Designing a nanobody against ubiquitin-like protein 4A

The target is the ubiquitin-like domain of Xenopus tropicalis ubiquitin-like protein 4A: MQLTVKALKGKEANIQVSEGDTVLAVKRLVEEKLKVPVSQQRLLFRGKALADEHCLAHYSIGPGSRLNLMVKEQVA

The starting binder is a 117-residue nanobody (VHH): EVQLVESGGGLVQPGRSLTLSCAASGSSISDALMGWYRQAPGKQRELVAAIVRTDTEYADSVKGRFTISRDNAKNSIYLQMNSLRPEDTALYYCARMDDEDEDGYYWGQGTQVTVSS

In silico complex, binder last:
Amino acid sequence: MQLTVKALKGKEANIQVSEGDTVLAVKRLVEEKLKVPVSQQRLLFRGKALADEHCLAHYSIGPGSRLNLMVKEQVA
Amino acid sequence: EVQLVESGGGLVQPGRSLTLSCAASGSSISDALMGWYRQAPGKQRELVAAIVRTDTEYADSVKGRFTISRDNAKNSIYLQMNSLRPEDTALYYCARMDDEDEDGYYWGQGTQVTVSS
Repeated sequence: MQLTVKALKGKEANIQVSEGDTVLAVKRLVEEKLKVPVSQQRLLFRGKALADEHCLAHYSIGPGSRLNLMVKEQVA
Repeated sequence: EVQLVESGGGLVQPGRSLTLSCAASGSSISDALMGWYRQAPGKQRELVAAIVRTDTEYADSVKGRFTISRDNAKNSIYLQMNSLRPEDTALYYCARMDDEDEDGYYWGQGTQVTVSS
């Protein structure tokens, strides 16, 4: 299934995933496409932060879903 | 429904500070993505700062000068703007990502910030 990931600053990427993929696996694809390190990614779906260990099906993310990406400000 | 009301804008001299406030009603903001956006005349609306839980993001042009914060007890977010410059002049909007619409945001009416001598 295809998802759209939109960074808050406006860049978008389309990624191919499965409902059984973890949020972490999605972050690795986002790093490849948008060049944002996994450690700096906060992925959101419908305004809620996604946990790395859960699969996409856990959040009811389906075909054509849109995710938002925050690029975290590093502390210190 | 969700309503956002901004306040704290005004006319200030360069180098001064302002604090913007955004009071939310209709839903808790504690787990929501909240943010400040701004739109200068003739420009597109741009991200200034965003916050979800303890994670923040800032536009490059405001890093080190602006600080976003959240007070869950008051259901509000704030933007502390220090060392203001003329290029910070814009209409500043509070925003909340919609928890029912993947592409939607709730927007406030905006508060004008003008930085001029």

The site covers the target's beta sheet and adjoining loops. Target Leu8, Leu44 and Met70 form a hydrophobic patch, accompanied by basic Lys9, Arg42, Arg46, Arg66 and Lys72 and acidic Glu73. The starting nanobody meets the patch with Leu33 in CDR1, framework Leu47 and Val52 in CDR2. Its CDR2 also runs along target residues 71 to 73, while CDR3 lies against target residues 45 to 47 and Arg66. Numbering is sequential along each chain and follows no antibody scheme.

All structures and outcomes here come from computation, and none from measurement. Each round makes substitutions in the incumbent, the best binder so far, and is compared with it.

Round 1 tries Asp31→Tyr/Glu57→Asp, and predicted engagement of the target wanes sharply. In the incumbent, Asp31 in CDR1 only grazes target Gly47 and Lys48, whereas Glu57 in CDR2 forms a salt bridge with target Lys9 and a hydrogen bond to the backbone of target Val71. Aspartate keeps the charge but is a methylene shorter, so it may not reach. The variant cannot be placed reliably, however, and the loss cannot be assigned to either substitution.

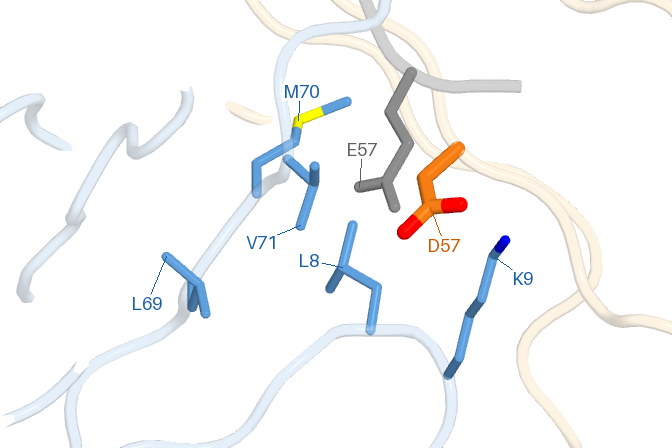
Glu57→Asp, with the old side chain in gray, the new one in orange, and target residues including Lys9 and Val71 in blue. Here and below, any dashes link polar atoms that lie close in one sampled model; the text goes by what most predictions agree on, which may be fewer bonds.

Round 2 brings Thr56→Asp/Asp98→His, with which the binder is predicted to grip about the same. Position 56 in CDR2 keeps its backbone hydrogen bond with target Glu73, a bond that needs no particular side chain. In CDR3, Asp98 hardly meets the target, while His98 makes a backbone-to-backbone hydrogen bond with target Gly47. The pair yields no net benefit and is not kept.

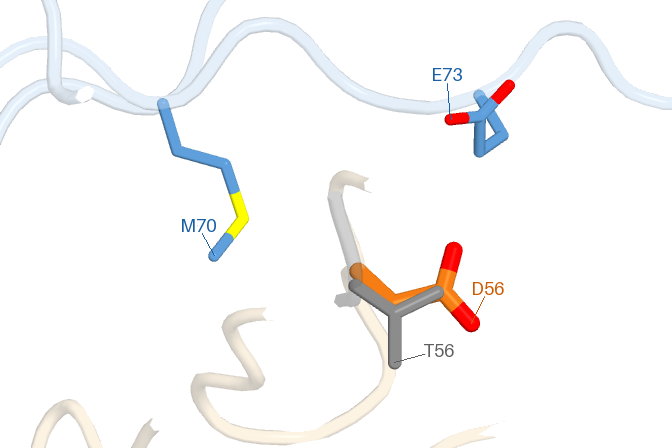
Thr56→Asp beside target Met70 and Glu73.

Round 3 sets Val52→Phe against the incumbent, and modelled binding is stronger. Valine rests on target Leu44 and Met70. Phenylalanine keeps both and extends to target Arg42 and Ala49, so the broad ring probably covers the hydrophobic patch more fully. Binder Thr56 also gains a hydrogen bond to target Glu73, although the salt bridges from binder Glu57 to target Lys9 and binder Lys63 to target Glu73 disappear. Phe52 is carried forward.

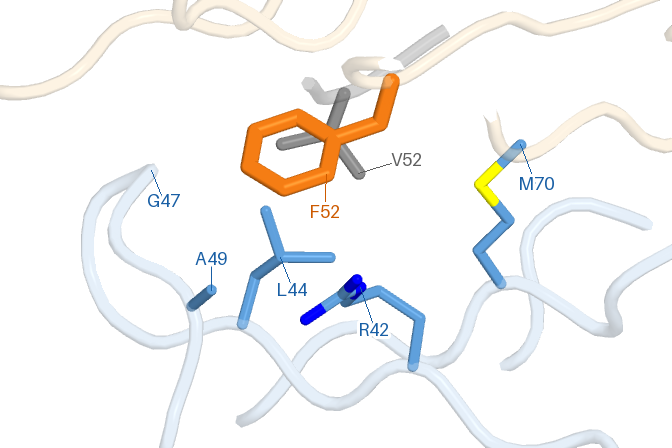
Val52→Phe among target Arg42, Leu44, Ala49 and Met70.

In round 4, with Glu102→Ala, predicted binding stays put. This CDR3 glutamate lies against target Phe45, Arg46 and Arg66 and hydrogen-bonds to the Arg66 backbone, while alanine only brushes that area. Those contacts may be worth less than they look, or the returning salt bridge between binder Lys63 and target Glu73 may compensate. The incumbent stands.

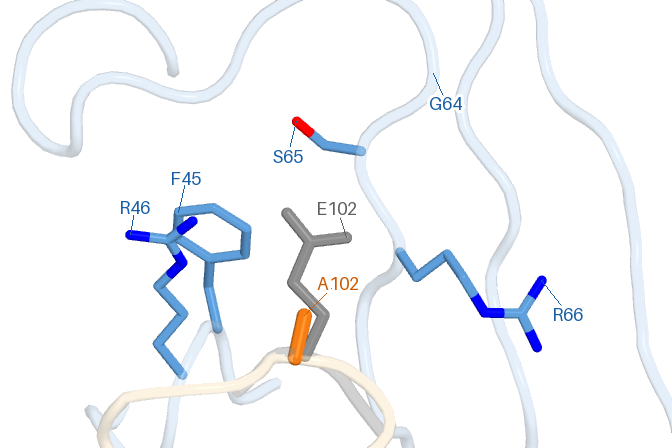
Glu102→Ala near target Phe45, Arg46 and Arg66.

Round 5, Ala59→Asp, is computed to be binding-neutral. Both side chains at this CDR2 position make only glancing contact with target Lys9. An acid near a lysine looks attractive, but no salt bridge forms, and Ala59 stays.

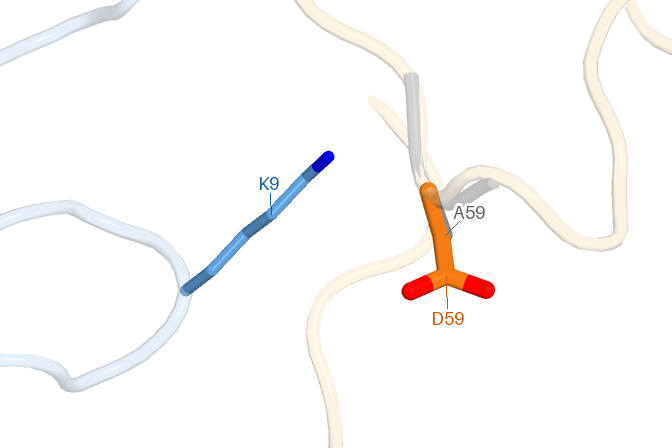
Ala59→Asp next to target Lys9.

In round 6, Phe52→Gln/Glu57→Ile is expected to make the binder far inferior to the incumbent. Glutamine puts a polar amide where the ring covered target Leu44 and Met70, and isoleucine cannot make a side-chain hydrogen bond to the backbone of target Val71. Either could be costly, but there is no dependable model of the new complex to examine. Both are discarded.

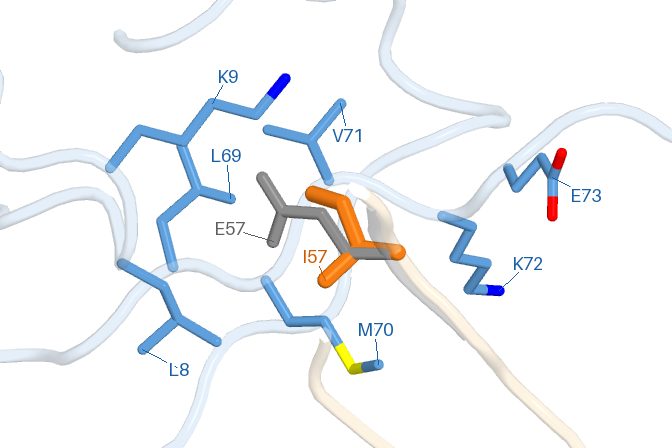
Glu57→Ile, with the variant laid onto the earlier design's pose, near target Lys9, Met70 and Val71.

Round 7 tries Tyr58→Gln, and modelled engagement persists essentially unchanged. This CDR2 residue hydrogen-bonds to target Lys9 through its own backbone and leans on target Glu73. Glutamine does both, which suggests the aromatic ring is dispensable. The incumbent keeps Tyr58.

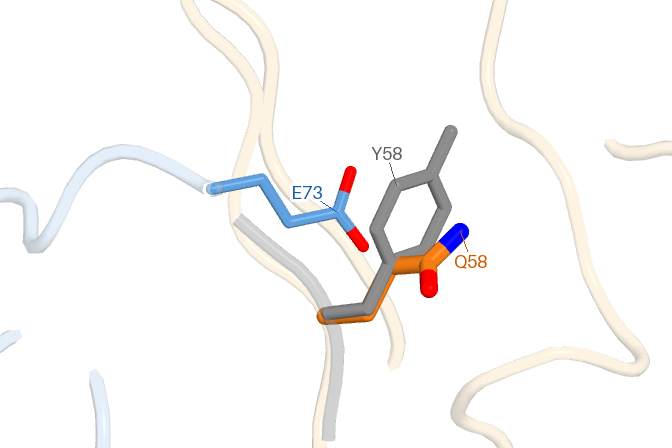
Tyr58→Gln alongside target Glu73.

With Asp55→Tyr/Glu102→His in round 8, the binder is predicted to grip the target worse. Asp55 in CDR2 forms a salt bridge with target Arg42, whereas tyrosine merely lies against it. His102 finds no lasting partner, and binder Thr56 loses its backbone bond with target Glu73. Since position 102 tolerated alanine, suspicion falls on the missing salt bridge, though this pair alone cannot settle it. Neither substitution is kept.

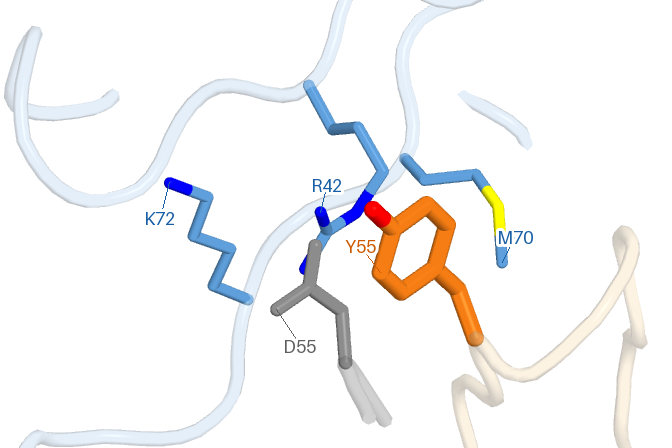
Asp55→Tyr with target Arg42, Met70 and Lys72.

Round 9 compares Ile51→Leu with the incumbent, and the two are predicted to be equivalent. Either isomer at this CDR2 position just skims target Met70, so moving the branch point apparently changes little at the interface. Ile51 remains.

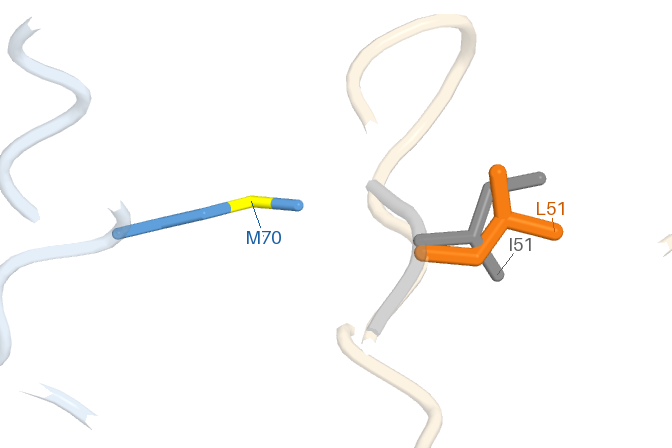
Ile51→Leu near target Met70.

In round 10, with Asp55→Leu, computed binding goes down. Leucine is close to aspartate in shape and touches target Arg42, Met70 and Lys72, but it cannot form the salt bridge. Nearby, binder Thr56 loses its hydrogen bonds with target Glu73, and binder Tyr58 its bond to target Lys9. The charge seems to help hold this stretch of CDR2 in place, and leucine is rejected.

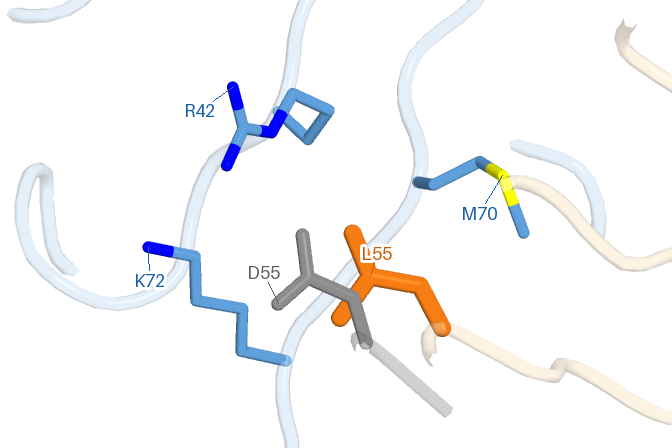
Asp55→Leu facing target Arg42, Met70 and Lys72.

Round 11, Asp55→Leu/Glu57→Asp, is a large predicted loss for binding. The bridge to target Arg42 is again absent. In addition, Asp57 touches only target Leu8, giving up glutamate's contacts with target Lys9, Met70 and Val71, including the backbone hydrogen bond. The drop exceeds that of Leu55 alone, suggesting that length matters at position 57 even when charge is preserved. The incumbent holds.

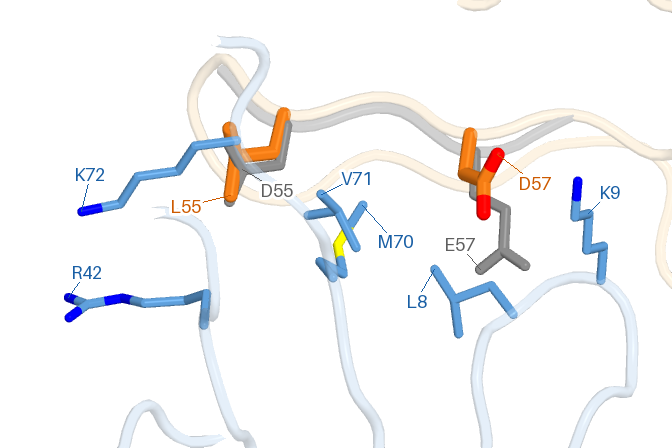
Asp55→Leu/Glu57→Asp, with the old binder laid onto the new pose, among target Leu8, Lys9, Arg42 and Val71.

In round 12, Leu33→Val/Asp103→Ser is expected to leave the binder inferior to the incumbent. Leu33 spans target Leu8 and Leu44, but the shorter valine reaches only Leu44. In CDR3, Ser103 gives up aspartate's salt bridge with target Arg66, although binder Asp101 takes over that partner. Thinner hydrophobic cover, rearranged charges or both could be responsible, and the pair is dropped.

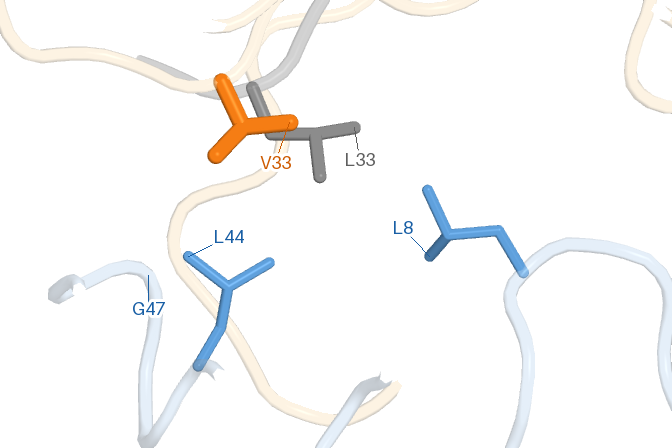
Leu33→Val by target Leu8, Leu44 and Gly47.

Round 13 tries Thr56→Met, and predicted engagement holds steady. Methionine loses threonine's extra hydrogen bond to target Glu73 but retains the one between their backbones. The hydroxyl therefore looks unnecessary, though with no gain the incumbent is unchanged.

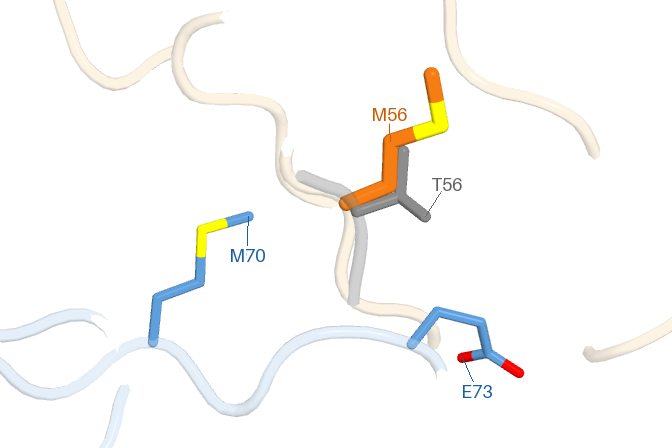
Thr56→Met beside target Met70 and Glu73.

With Asp55→Tyr alone in round 14, the modelled grip is far worse. The ring contacts target Arg42, Met70 and Lys72, but the salt bridge is gone, as is one hydrogen bond from binder Thr56 to target Glu73. Tyrosine is thus enough to cause a loss and is rejected. The contacts do not explain why it fares less badly alongside His102.

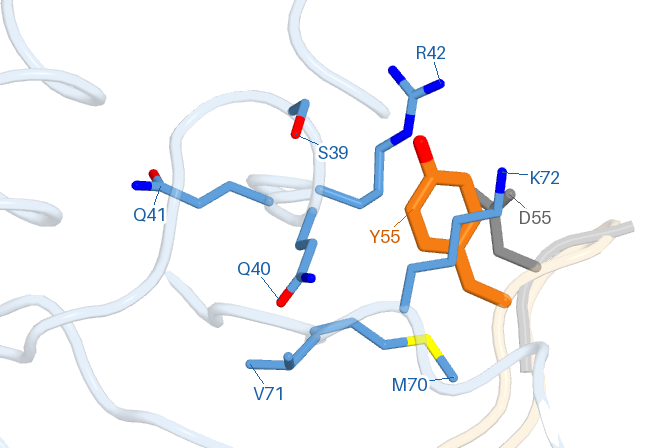
Asp55→Tyr amid target residues including Gln40, Arg42, Met70 and Lys72.

Round 15 sets Asp55→Trp against the incumbent, and predicted binding is much weaker. The indole spreads over target Gln40 to Arg42 and Met70 to Lys72, yet the salt bridge is lost, along with the hydrogen bonds between binder Thr56 and target Glu73. Wider contact apparently cannot replace these polar interactions, so tryptophan is not kept.

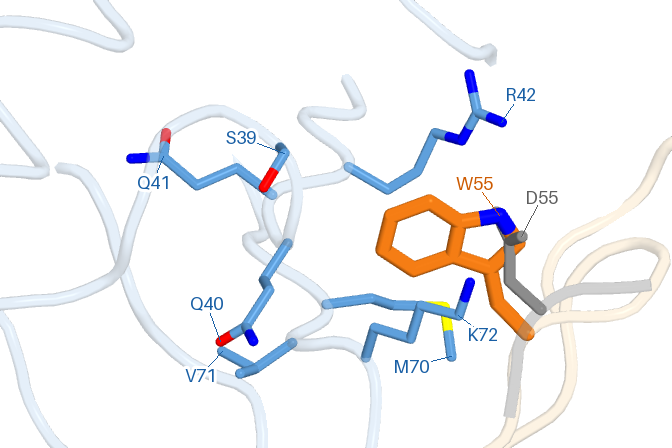
Asp55→Trp with target Ser39 to Arg42 and Met70 to Lys72.

In round 16, with Asp55→Glu, predicted binding goes up. Glutamate preserves the salt bridge with target Arg42 and adds one with target Lys72, which aspartate only touched. The extra methylene probably lets the carboxylate reach both. Binder Leu33 also picks up target Met70, and binder Met97 meets target Leu44. Glu55 joins Phe52 in the new incumbent.

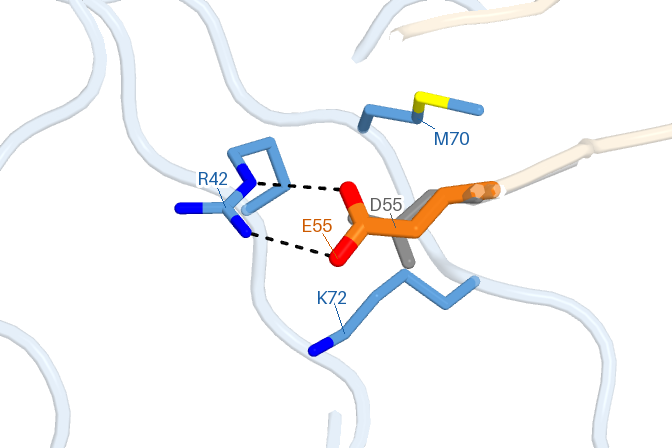
Asp55→Glu with target Arg42, Met70 and Lys72.

Round 17, Thr56→Val/Asp98→Ser, is a computed gain for binding. Valine has a methyl in place of threonine's hydroxyl, and it nestles against target Glu73 while keeping the backbone bond. Ser98 makes a backbone-to-backbone hydrogen bond with target Gly47, which Asp98 scarcely reached. His98 made that bond in round 2 without a net gain, so the bond alone may not be the reason. Neither substitution is tested alone, and both are carried forward.

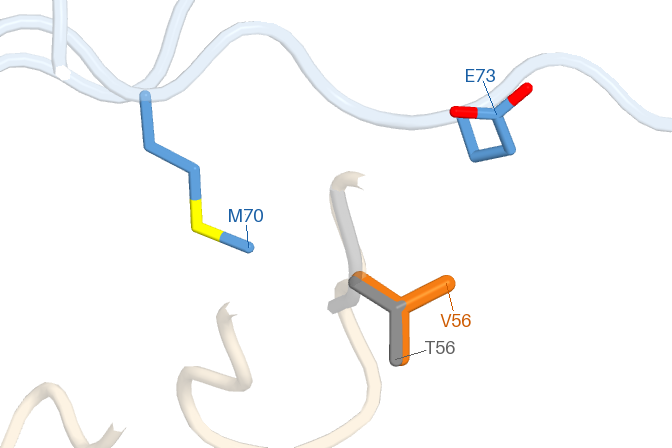
Thr56→Val next to target Met70 and Glu73.

The overall best design carries Val52→Phe/Asp55→Glu/Thr56→Val/Asp98→Ser. Its interface is modelled with confidence, and it is predicted to bind far better than the start.

Its sequence is: EVQLVESGGGLVQPGRSLTLSCAASGSSISDALMGWYRQAPGKQRELVAAIFRTEVEYADSVKGRFTISRDNAKNSIYLQMNSLRPEDTALYYCARMSDEDEDGYYWGQGTQVTVSS

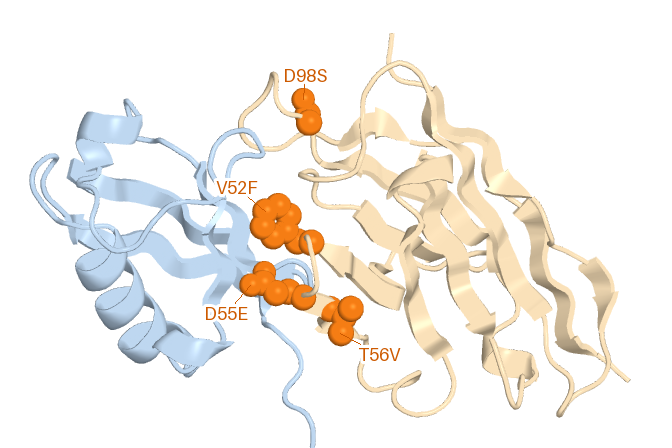
The whole final complex, with the target in pale blue, the binder in pale orange and the side chains that differ from the start as orange spheres.

For this target, the predictions favor a binder that covers the hydrophobic patch and pairs acids with the basic residues beside it. Binder position 52 does best, among the residues tried, with phenylalanine over target Leu44 and Met70. Position 55 wants a negative charge, preferably glutamate, which reaches target Arg42 and Lys72. Glu57 appears to need its full length to reach the backbone of target Val71. Binder Leu33 and Asp103 are worth retaining, and Val56 and Ser98 are favored together, with their backbones bonded to target Glu73 and Gly47, though the evidence in both cases comes from paired substitutions.

The predictions argue against leucine or an aromatic ring at binder position 55, however much surface it touches. More tentatively, they disfavor a shorter or nonpolar side chain at 57 and a polar one at 52. The single substitutions tried at binder positions 51, 58, 59 and 102 make little predicted difference.